# Minibinder variants against a cysteine hydrolase family protein

The target is a cysteine hydrolase family protein.

Target sequence: MTNTAAFDAELTITDDAVLIVIDVQQGFEDHGFWGERDRPEAEERIGALLTAWEGTGRPVVVVRHQSARGPLVPGTPGYELKPFVAEARADLHITKTVNSAFYGTPDLHAWLQERGAEQLVIVGIMTNVCNETTARMGGNLGYDVVFPIDAMHTFAMAGPDGESIPAAELARGTAAVLHTMRFAKVVTTEDVLKAV

Starting binder sequence: NERLEKRKRRLEMLKKIEKKMKKKLEKYKDRPELYKELLDKFNEFRKLFKKFFDLVKNNTDPKYDEEISRLFYRTMTIYLELRRIISEALRQ

Here is the predicted structure of the unmutated complex.
């Protein structure tokens, strides 16, 4: 007998599950600014999910981050979506200036409610920043959040003492909190693809 | 005619939610405090849904569109709160 029996349930992806592709923008290729990512293969996973969503007629939301400084400033090449996302069919495009997609424009929460959406699949950049913030808020708002950890990436960050924390460790920390506190179901891209 | 199709879609959505939640609440009768909390919230859902229904059933006047939307979003918010309460209870 284990306390985790309820957590062993098979993943289901509803017919109207919304794929939210967060901040897959060209400016994240600025390795001088960001450093190296933990998961360079994440884009392949995001592409596979985009293909599956299109093939099954499920809704897609594409989000861009706008910053005042750095490589994501509107009007610069870094602000633009990476081509494989730009070319994908999207049902809603959101811009935001803060980490949560729920505080972007247009209003994501209202759009989801209008469609009767109950399940969100969150992918994109950065695992422990915009993705995590959006996932936490989605969970708090009552959505069933699915978080395929291999369809996202992040970068190393300095802690308050100046110590560099590796990107992979930050991603593991995010996964642990989202899982433990039940903000999201932390899964793999393969888990999602099998269930669509 | 977009406006009227929107009202119809919202109405059908709320009807489906009401049926689903009525059935789902039955699962929690053996947890009386949780069941009471859920039932109180579901009754709030039904009260708002009835107001929404009464406005849309025989009314095409666009002057009510804002009130209808406000009722729809309030009703959907209660539904999502019900889902959150259930999700939190399953953590126990």
């Amino acid at each position: 007998m284990t306390n985790t029996a309820a957590f062993d349930a098979e993943l289901t992806i509803t017919d109207d599950a919304v794929l939210i592709v967060i901040d897959v923008q060209q400016g994240f290729e600025d390795h001088g600014f960001w450093g190296e990512r933990d998961r360079p293969e994440a884009e392949e996973r995001i592409g596979a999910l985009l293909t599956a969503w299109e093939g099954t007629g499920r809704p897609v939301v594409v989000v861009r981050h706008q910053s005042a400084r750095g490589p994501l400033v509107p009007g610069t090449p870094g602000y633009e979506l990476k081509p494989f996302v730009a070319e994908a069919r999207a049902d809603l495009h959101i811009t935001k200036t803060v980490n949560s997609a729920f505080y972007g424009t247009p209003d994501l929460h209202a759009w989801l409610q209008e469609r009767g959406a109950e399940q969100l699949v969150i992918v994109g950049i950065m695992t422990n920043v915009c993705n995590e913030t959006t996932a936490r808020m989605g969970g708090n708002l009552g959505y069933d959040v699915v978080f395929p950890i291999d369809a996202m990436h992040t970068f190393a960050m300095a802690g308050p003492d100046g110590e560099s924390i590796p990107a992979a460790e930050l991603a593991r920390g995010t996964a642990a909190v989202l899982h433990t506190m039940r903000f999201a179901k932390v899964v793999t891209t393969e888990d999602v693809l099998k269930a669509v | 005619n977009e406006r009227l199709e929107k009202r119809k879609r919202r109405l059908e959505m709320l009807k489906k939610i009401e049926k689903k939640m009525k059935k789902k609440l039955e699962k929690y009768k053996d947890r009386p405090e949780l069941y009471k909390e859920l039932l109180d919230k579901f009754n709030e859902f039904r009260k708002l849904f009835k107001k929404f229904f009464d406005l849309v059933k025989n009314n095409t006047d666009p002057k009510y569109d804002e009130e209808i939307s406000r009722l729809f979003y309030r009703t959907m918010t209660i539904y999502l709160e019900l889902r959150r309460i259930i999700s939190e209870a399953l953590r126990q």

All structures and binding outcomes described here are computed predictions, not measurements.

## Contacts along binder helices 1 and 3

The R9K/Y73W variant is predicted to bind less tightly than the starting design, which is the first baseline. In that design, binder Arg9 (helix 1) forms a salt bridge and a backbone hydrogen bond with target Glu114. Binder Tyr73 (helix 3) hydrogen-bonds to the same glutamate and rests against target Ala110 and Gln113. The variant cannot be placed reliably on the target, and the effects of its two mutations cannot be separated.

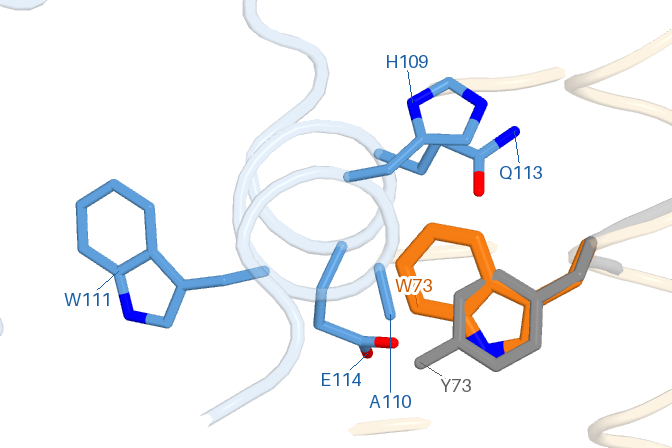
Y73W overlaid on the baseline pose near target Ala110, Gln113 and Glu114, with the old side chain gray, the new one orange and target residues blue. Here and below, any dashes link polar atoms that lie close in one sampled model; the text goes by what most predictions agree on, which may be fewer bonds.

Predicted affinity following L80V and R83Y decreases relative to the baseline. Binder Leu80 lies against target Gly142 and Tyr143, while binder Arg83 pairs with target Glu118 and hydrogen-bonds to the Gly142 backbone. No dependable complex emerges; either valine's shorter reach or the lost charge could be responsible.

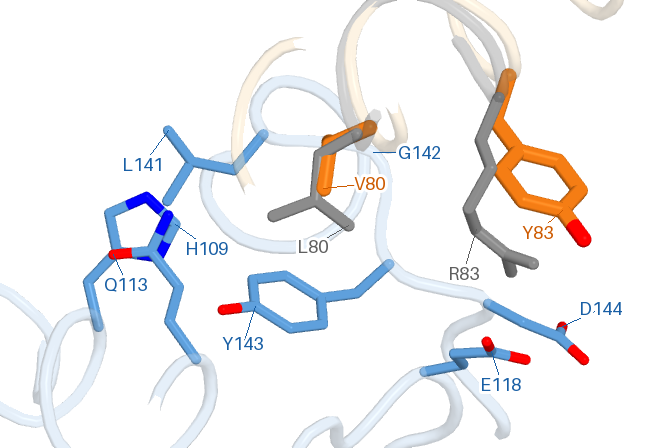
L80V and R83Y overlaid on the baseline pose near target Glu118, Gly142 and Tyr143.

Of the baseline and the Y73N variant, the better predicted binder is the baseline. The variant's binding mode is uncertain, but asparagine is probably too small to cover target Ala110 and Gln113 while also reaching Glu114, as tyrosine does.

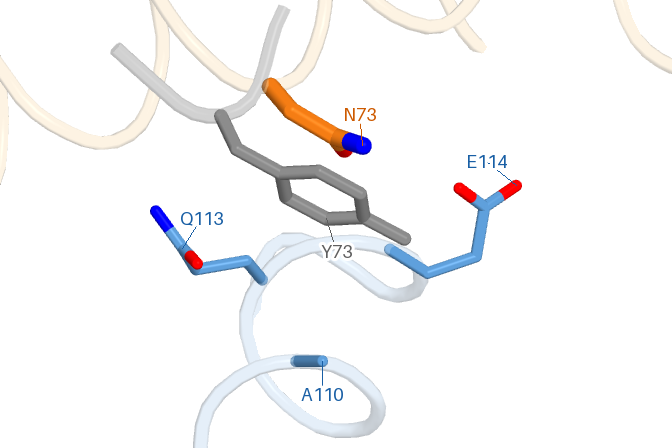
Y73N with target Ala110, Gln113 and Glu114.

The R9D/R84E variant is expected to bind more weakly than the baseline. The original arginines contact target Glu114 and Asn140, respectively, and their replacements have no trustworthy placement. Binder Asp9 would plausibly repel Glu114, although either charge reversal may contribute.

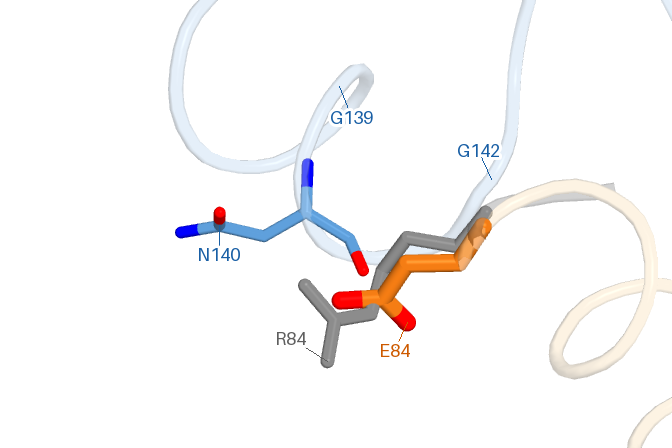
R84E overlaid on the baseline pose near target Gly139, Asn140 and Gly142.

## The binder's C-terminus and target Arg182

With R91A, computed affinity increases, and the variant becomes the baseline. Binder Arg91 touches target Met181 and hydrogen-bonds to its backbone, but also holds a positive charge close to target Arg182. Ala91 gives up the Met181 contacts and still rests against Arg182. Relief of charge repulsion appears to outweigh the lost hydrogen bond.

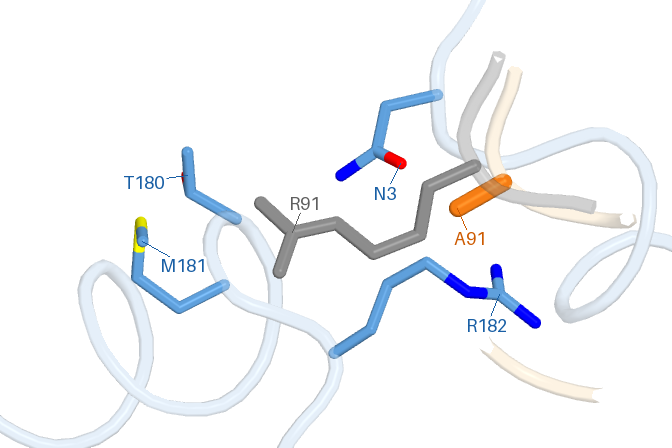
R91A with target Met181 and Arg182.

## Helix 1 and target Glu114 to Gly116

Between the baseline and the M13I variant, the prediction favors the variant, so this mutation is also carried forward. Binder Met13 contacts target Arg115 and Gly116, whereas Ile13 here contacts only Gly116. The contacts do not explain the gain, though a less flexible side chain may cost less to immobilize.

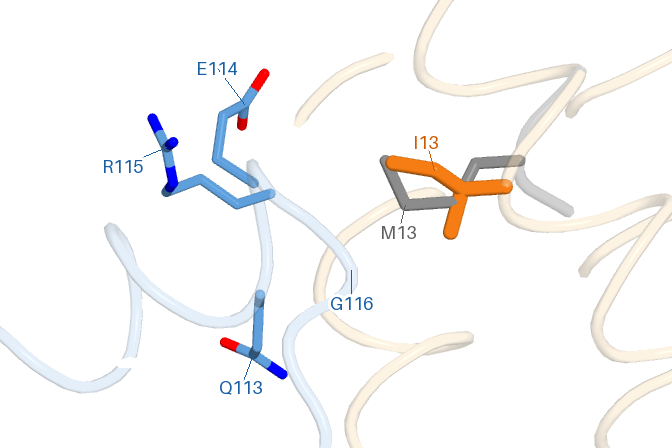
M13I with target Arg115 and Gly116.

The R9Y variant is modelled as binding far less tightly than the baseline. The salt bridge from binder Arg9 to target Glu114 disappears, and tyrosine only grazes Glu114 and Arg115. The neutral ring seems to offer little in exchange for the charge pair.

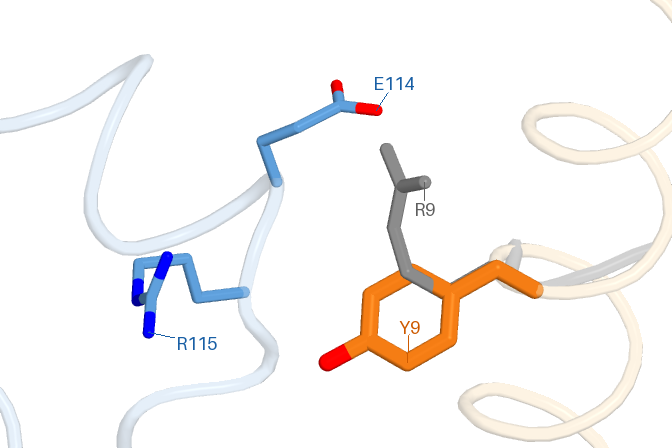
R9Y with target Glu114 and Arg115.

## The target surface around Asn140, Gln113 and Glu118

Predicted affinity following R84K falls below that of the baseline. Both arginine and lysine at this helix 3 position lie against target Asn140, so the contacts leave the difference unexplained. Positive charge alone is apparently insufficient.

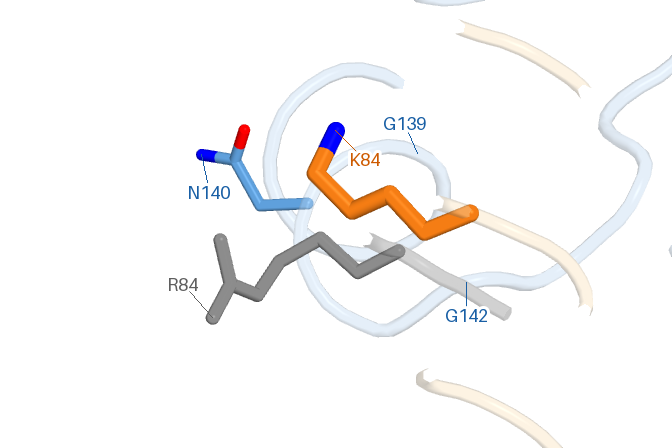
R84K with target Gly139, Asn140 and Gly142.

Of the baseline and the Y73R variant, the baseline is expected to bind better. Tyrosine's packing against target Ala110 and Gln113 and its hydrogen bond to Glu114 give way to a backbone hydrogen bond with Gln113. Binder Lys6 also gains contact with Glu114, but these additions do not seem to replace the fit of the tyrosine.

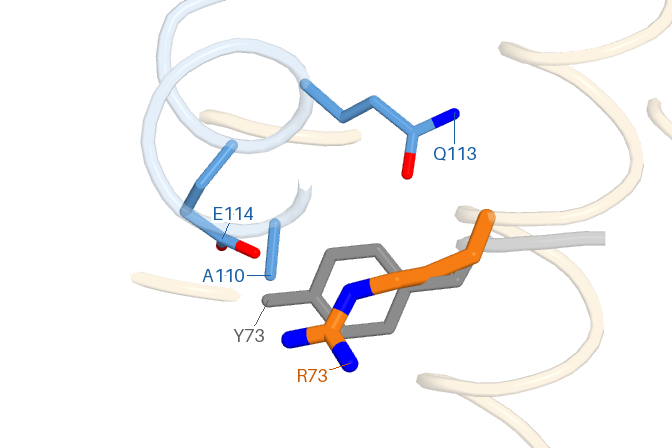
Y73R with target Ala110, Gln113 and Glu114.

The K20Y variant is predicted to bind much more weakly than the baseline. Binder Lys20, on helix 1, forms a salt bridge with target Glu118. The variant has no well-defined pose, and tyrosine's inability to pair charges with this acidic loop residue is a likely cause.

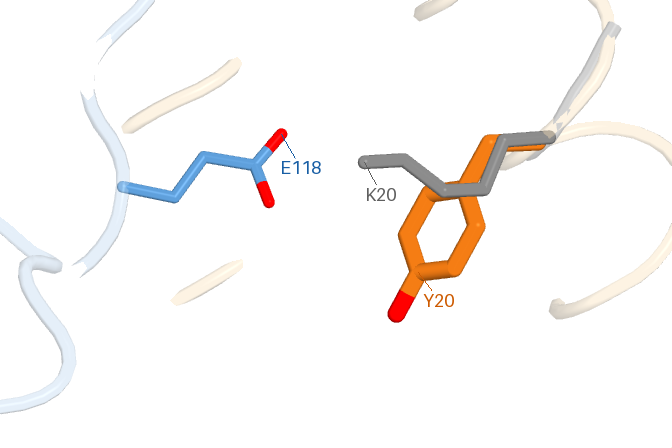
K20Y overlaid on the baseline pose near target Glu118.

After R84T, computed affinity drops sharply from the baseline. Where binder Arg84 presses against target Asn140, threonine only brushes the stretch from Gly139 to Gly142. Packing against target Glu118 also shifts from binder Arg83 to Lys20. Together with the lysine result, this suggests that both arginine's length and its flat guanidinium group matter.

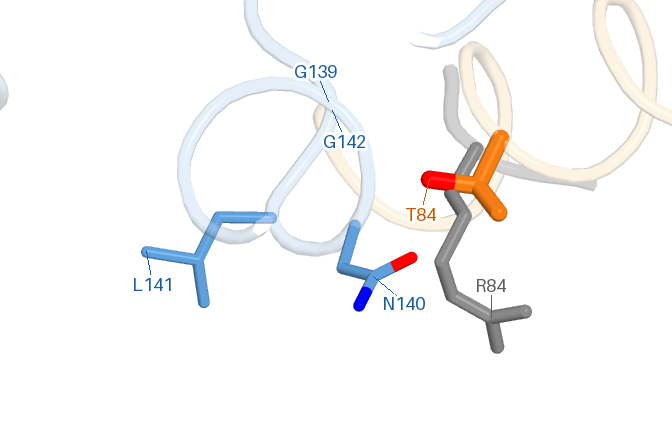
R84T with target Gly139, Asn140, Leu141 and Gly142.

Between the baseline and the R83W variant, the baseline is by far the better predicted binder. Binder Arg83 links two target loops through its salt bridge to Glu118 and its hydrogen bond to the Gly142 backbone. Tryptophan's placement is unresolved, but a bulky neutral ring is unlikely to serve both partners.

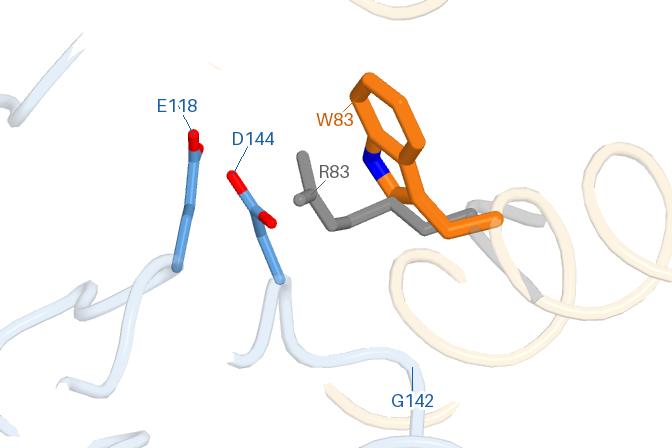
R83W overlaid on the baseline pose near target Glu118, Gly142 and Asp144.

## The target helix at Gln113 and Glu114

The R10E/F72N variant is expected to bind far less tightly than the baseline. Binder Arg10 forms a salt bridge with target Glu114, and binder Phe72 covers Gln113 and Glu114. The variant yields no reliable complex. Charge repulsion and lost aromatic packing are both plausible causes.

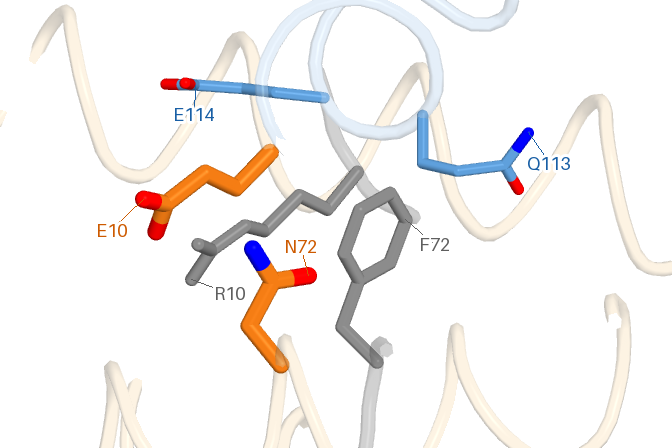
R10E and F72N with target Gln113 and Glu114.

Modelled affinity following M76S decreases greatly relative to the baseline. Binder Met76, on helix 3, lies against target Gln113. Serine may be too short to engage that residue, although the variant's pose is too uncertain to confirm this.

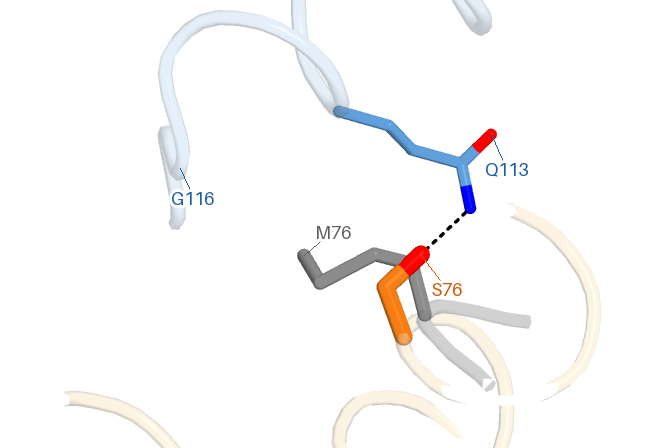
M76S with target Gln113 and Gly116.

Of the baseline and the R10N variant, the prediction strongly favors the baseline. Neutral asparagine cannot reproduce the salt bridge from binder Arg10 to target Glu114, and no convincing binding mode appears. Losing this arginine thus seems costly even without a charge reversal or a change at binder Phe72.

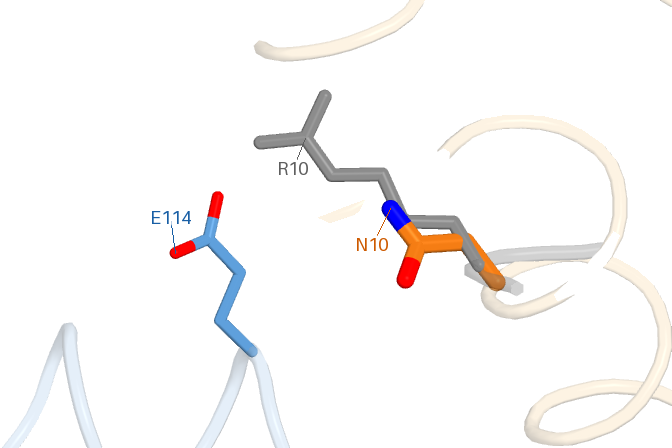
R10N with target Glu114.

## Helix 3 and target Gly139 and Arg182

The S87R variant is predicted to bind about as tightly as the baseline and is not carried forward. Binder Ser87 scarcely reaches target Arg182, whereas arginine lies against it and hydrogen-bonds to the backbones of target Gly139 and Arg182. The added contacts bring no clear benefit, perhaps because ordering and desolvating a long, charged side chain offsets them.

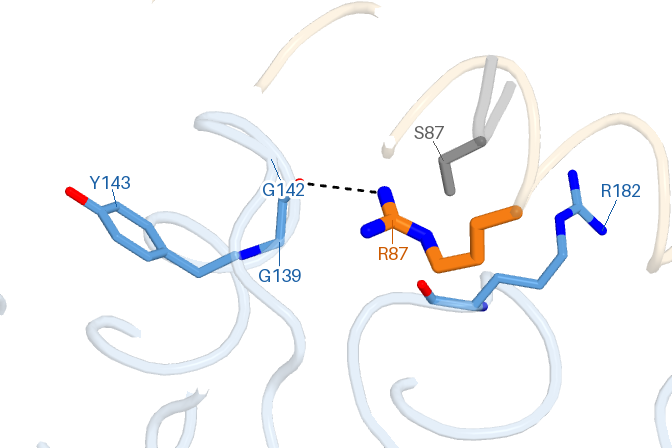
S87R with target Gly139 and Arg182.

## Target Gln113 and the adjoining loop

With I17F and M76N, predicted affinity increases greatly, and the variant becomes the baseline. Binder Ile17 has no consistent target contact, while Phe17 reaches from helix 1 to lie against target Gly116 and Glu118. Binder Asn76 keeps methionine's packing against target Gln113 and adds hydrogen bonds to its side chain and backbone.

Elsewhere, binder Lys16 gains a salt bridge with target Asp16, and binder Arg84 gains a hydrogen bond to the target Asn140 backbone. Binder Arg83 loses its packing against Glu118 but keeps the salt bridge. Both aromatic coverage and amide pairing could contribute, and no variant isolates either mutation.

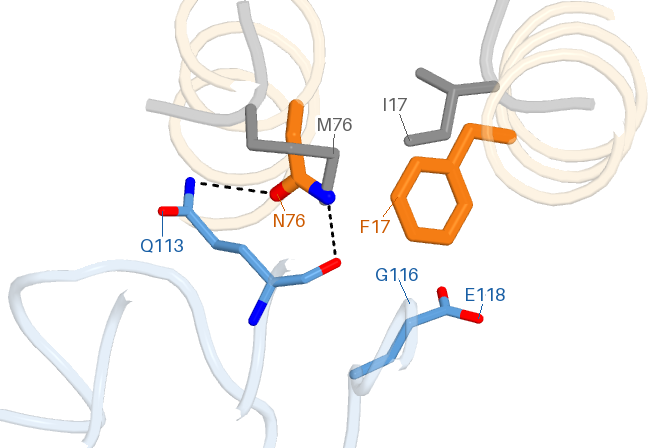
I17F and M76N with target Gln113, Gly116 and Glu118.

## The interface as a whole

The best design overall carries M13I, I17F, M76N and R91A. It is predicted to bind far more tightly than the starting design, with a confidently modelled interface.

Final binder sequence: NERLEKRKRRLEILKKFEKKMKKKLEKYKDRPELYKELLDKFNEFRKLFKKFFDLVKNNTDPKYDEEISRLFYRTNTIYLELRRIISEALAQ

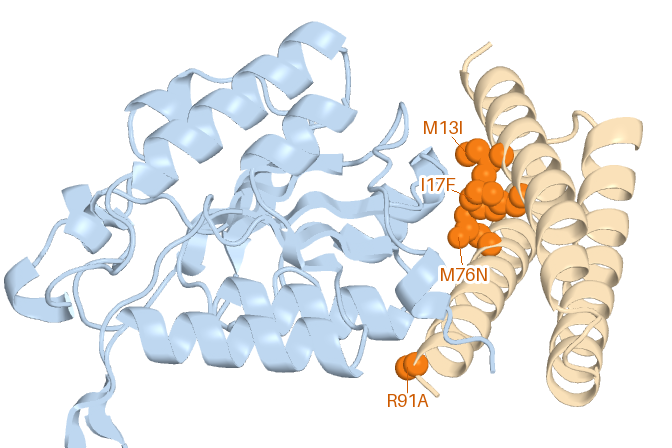
The final complex, with the target pale blue, the binder pale orange and side chains that differ from the start as orange spheres.

The predictions favor a binder that meets the target's acidic residues with positive charge: Arg9 and Arg10 opposite target Glu114, and Lys20 and Arg83 opposite target Glu118. A single neutral replacement at each of these positions causes a large predicted loss. Beside target Asn140, binder position 84 favors arginine over lysine and, more strongly, over threonine.

Around target Gln113, the favored binder keeps Tyr73, which combines ring packing with a hydrogen bond to Glu114. It also keeps Phe72 and, against target Gly142 and Tyr143, Leu80, although these two are tested only in double variants. Isoleucine is preferred to methionine at position 13 beside target Gly116, and aromatic Phe17 and polar Asn76 are favored as a pair.

The predictions argue against trading the binder's salt bridges for aromatic rings, placing acids opposite target Glu114, or shortening position 76 to serine. Near target Arg182, more positive charge offers no predicted advantage: arginine adds nothing clear at binder position 87, and a small, neutral alanine is preferred at position 91.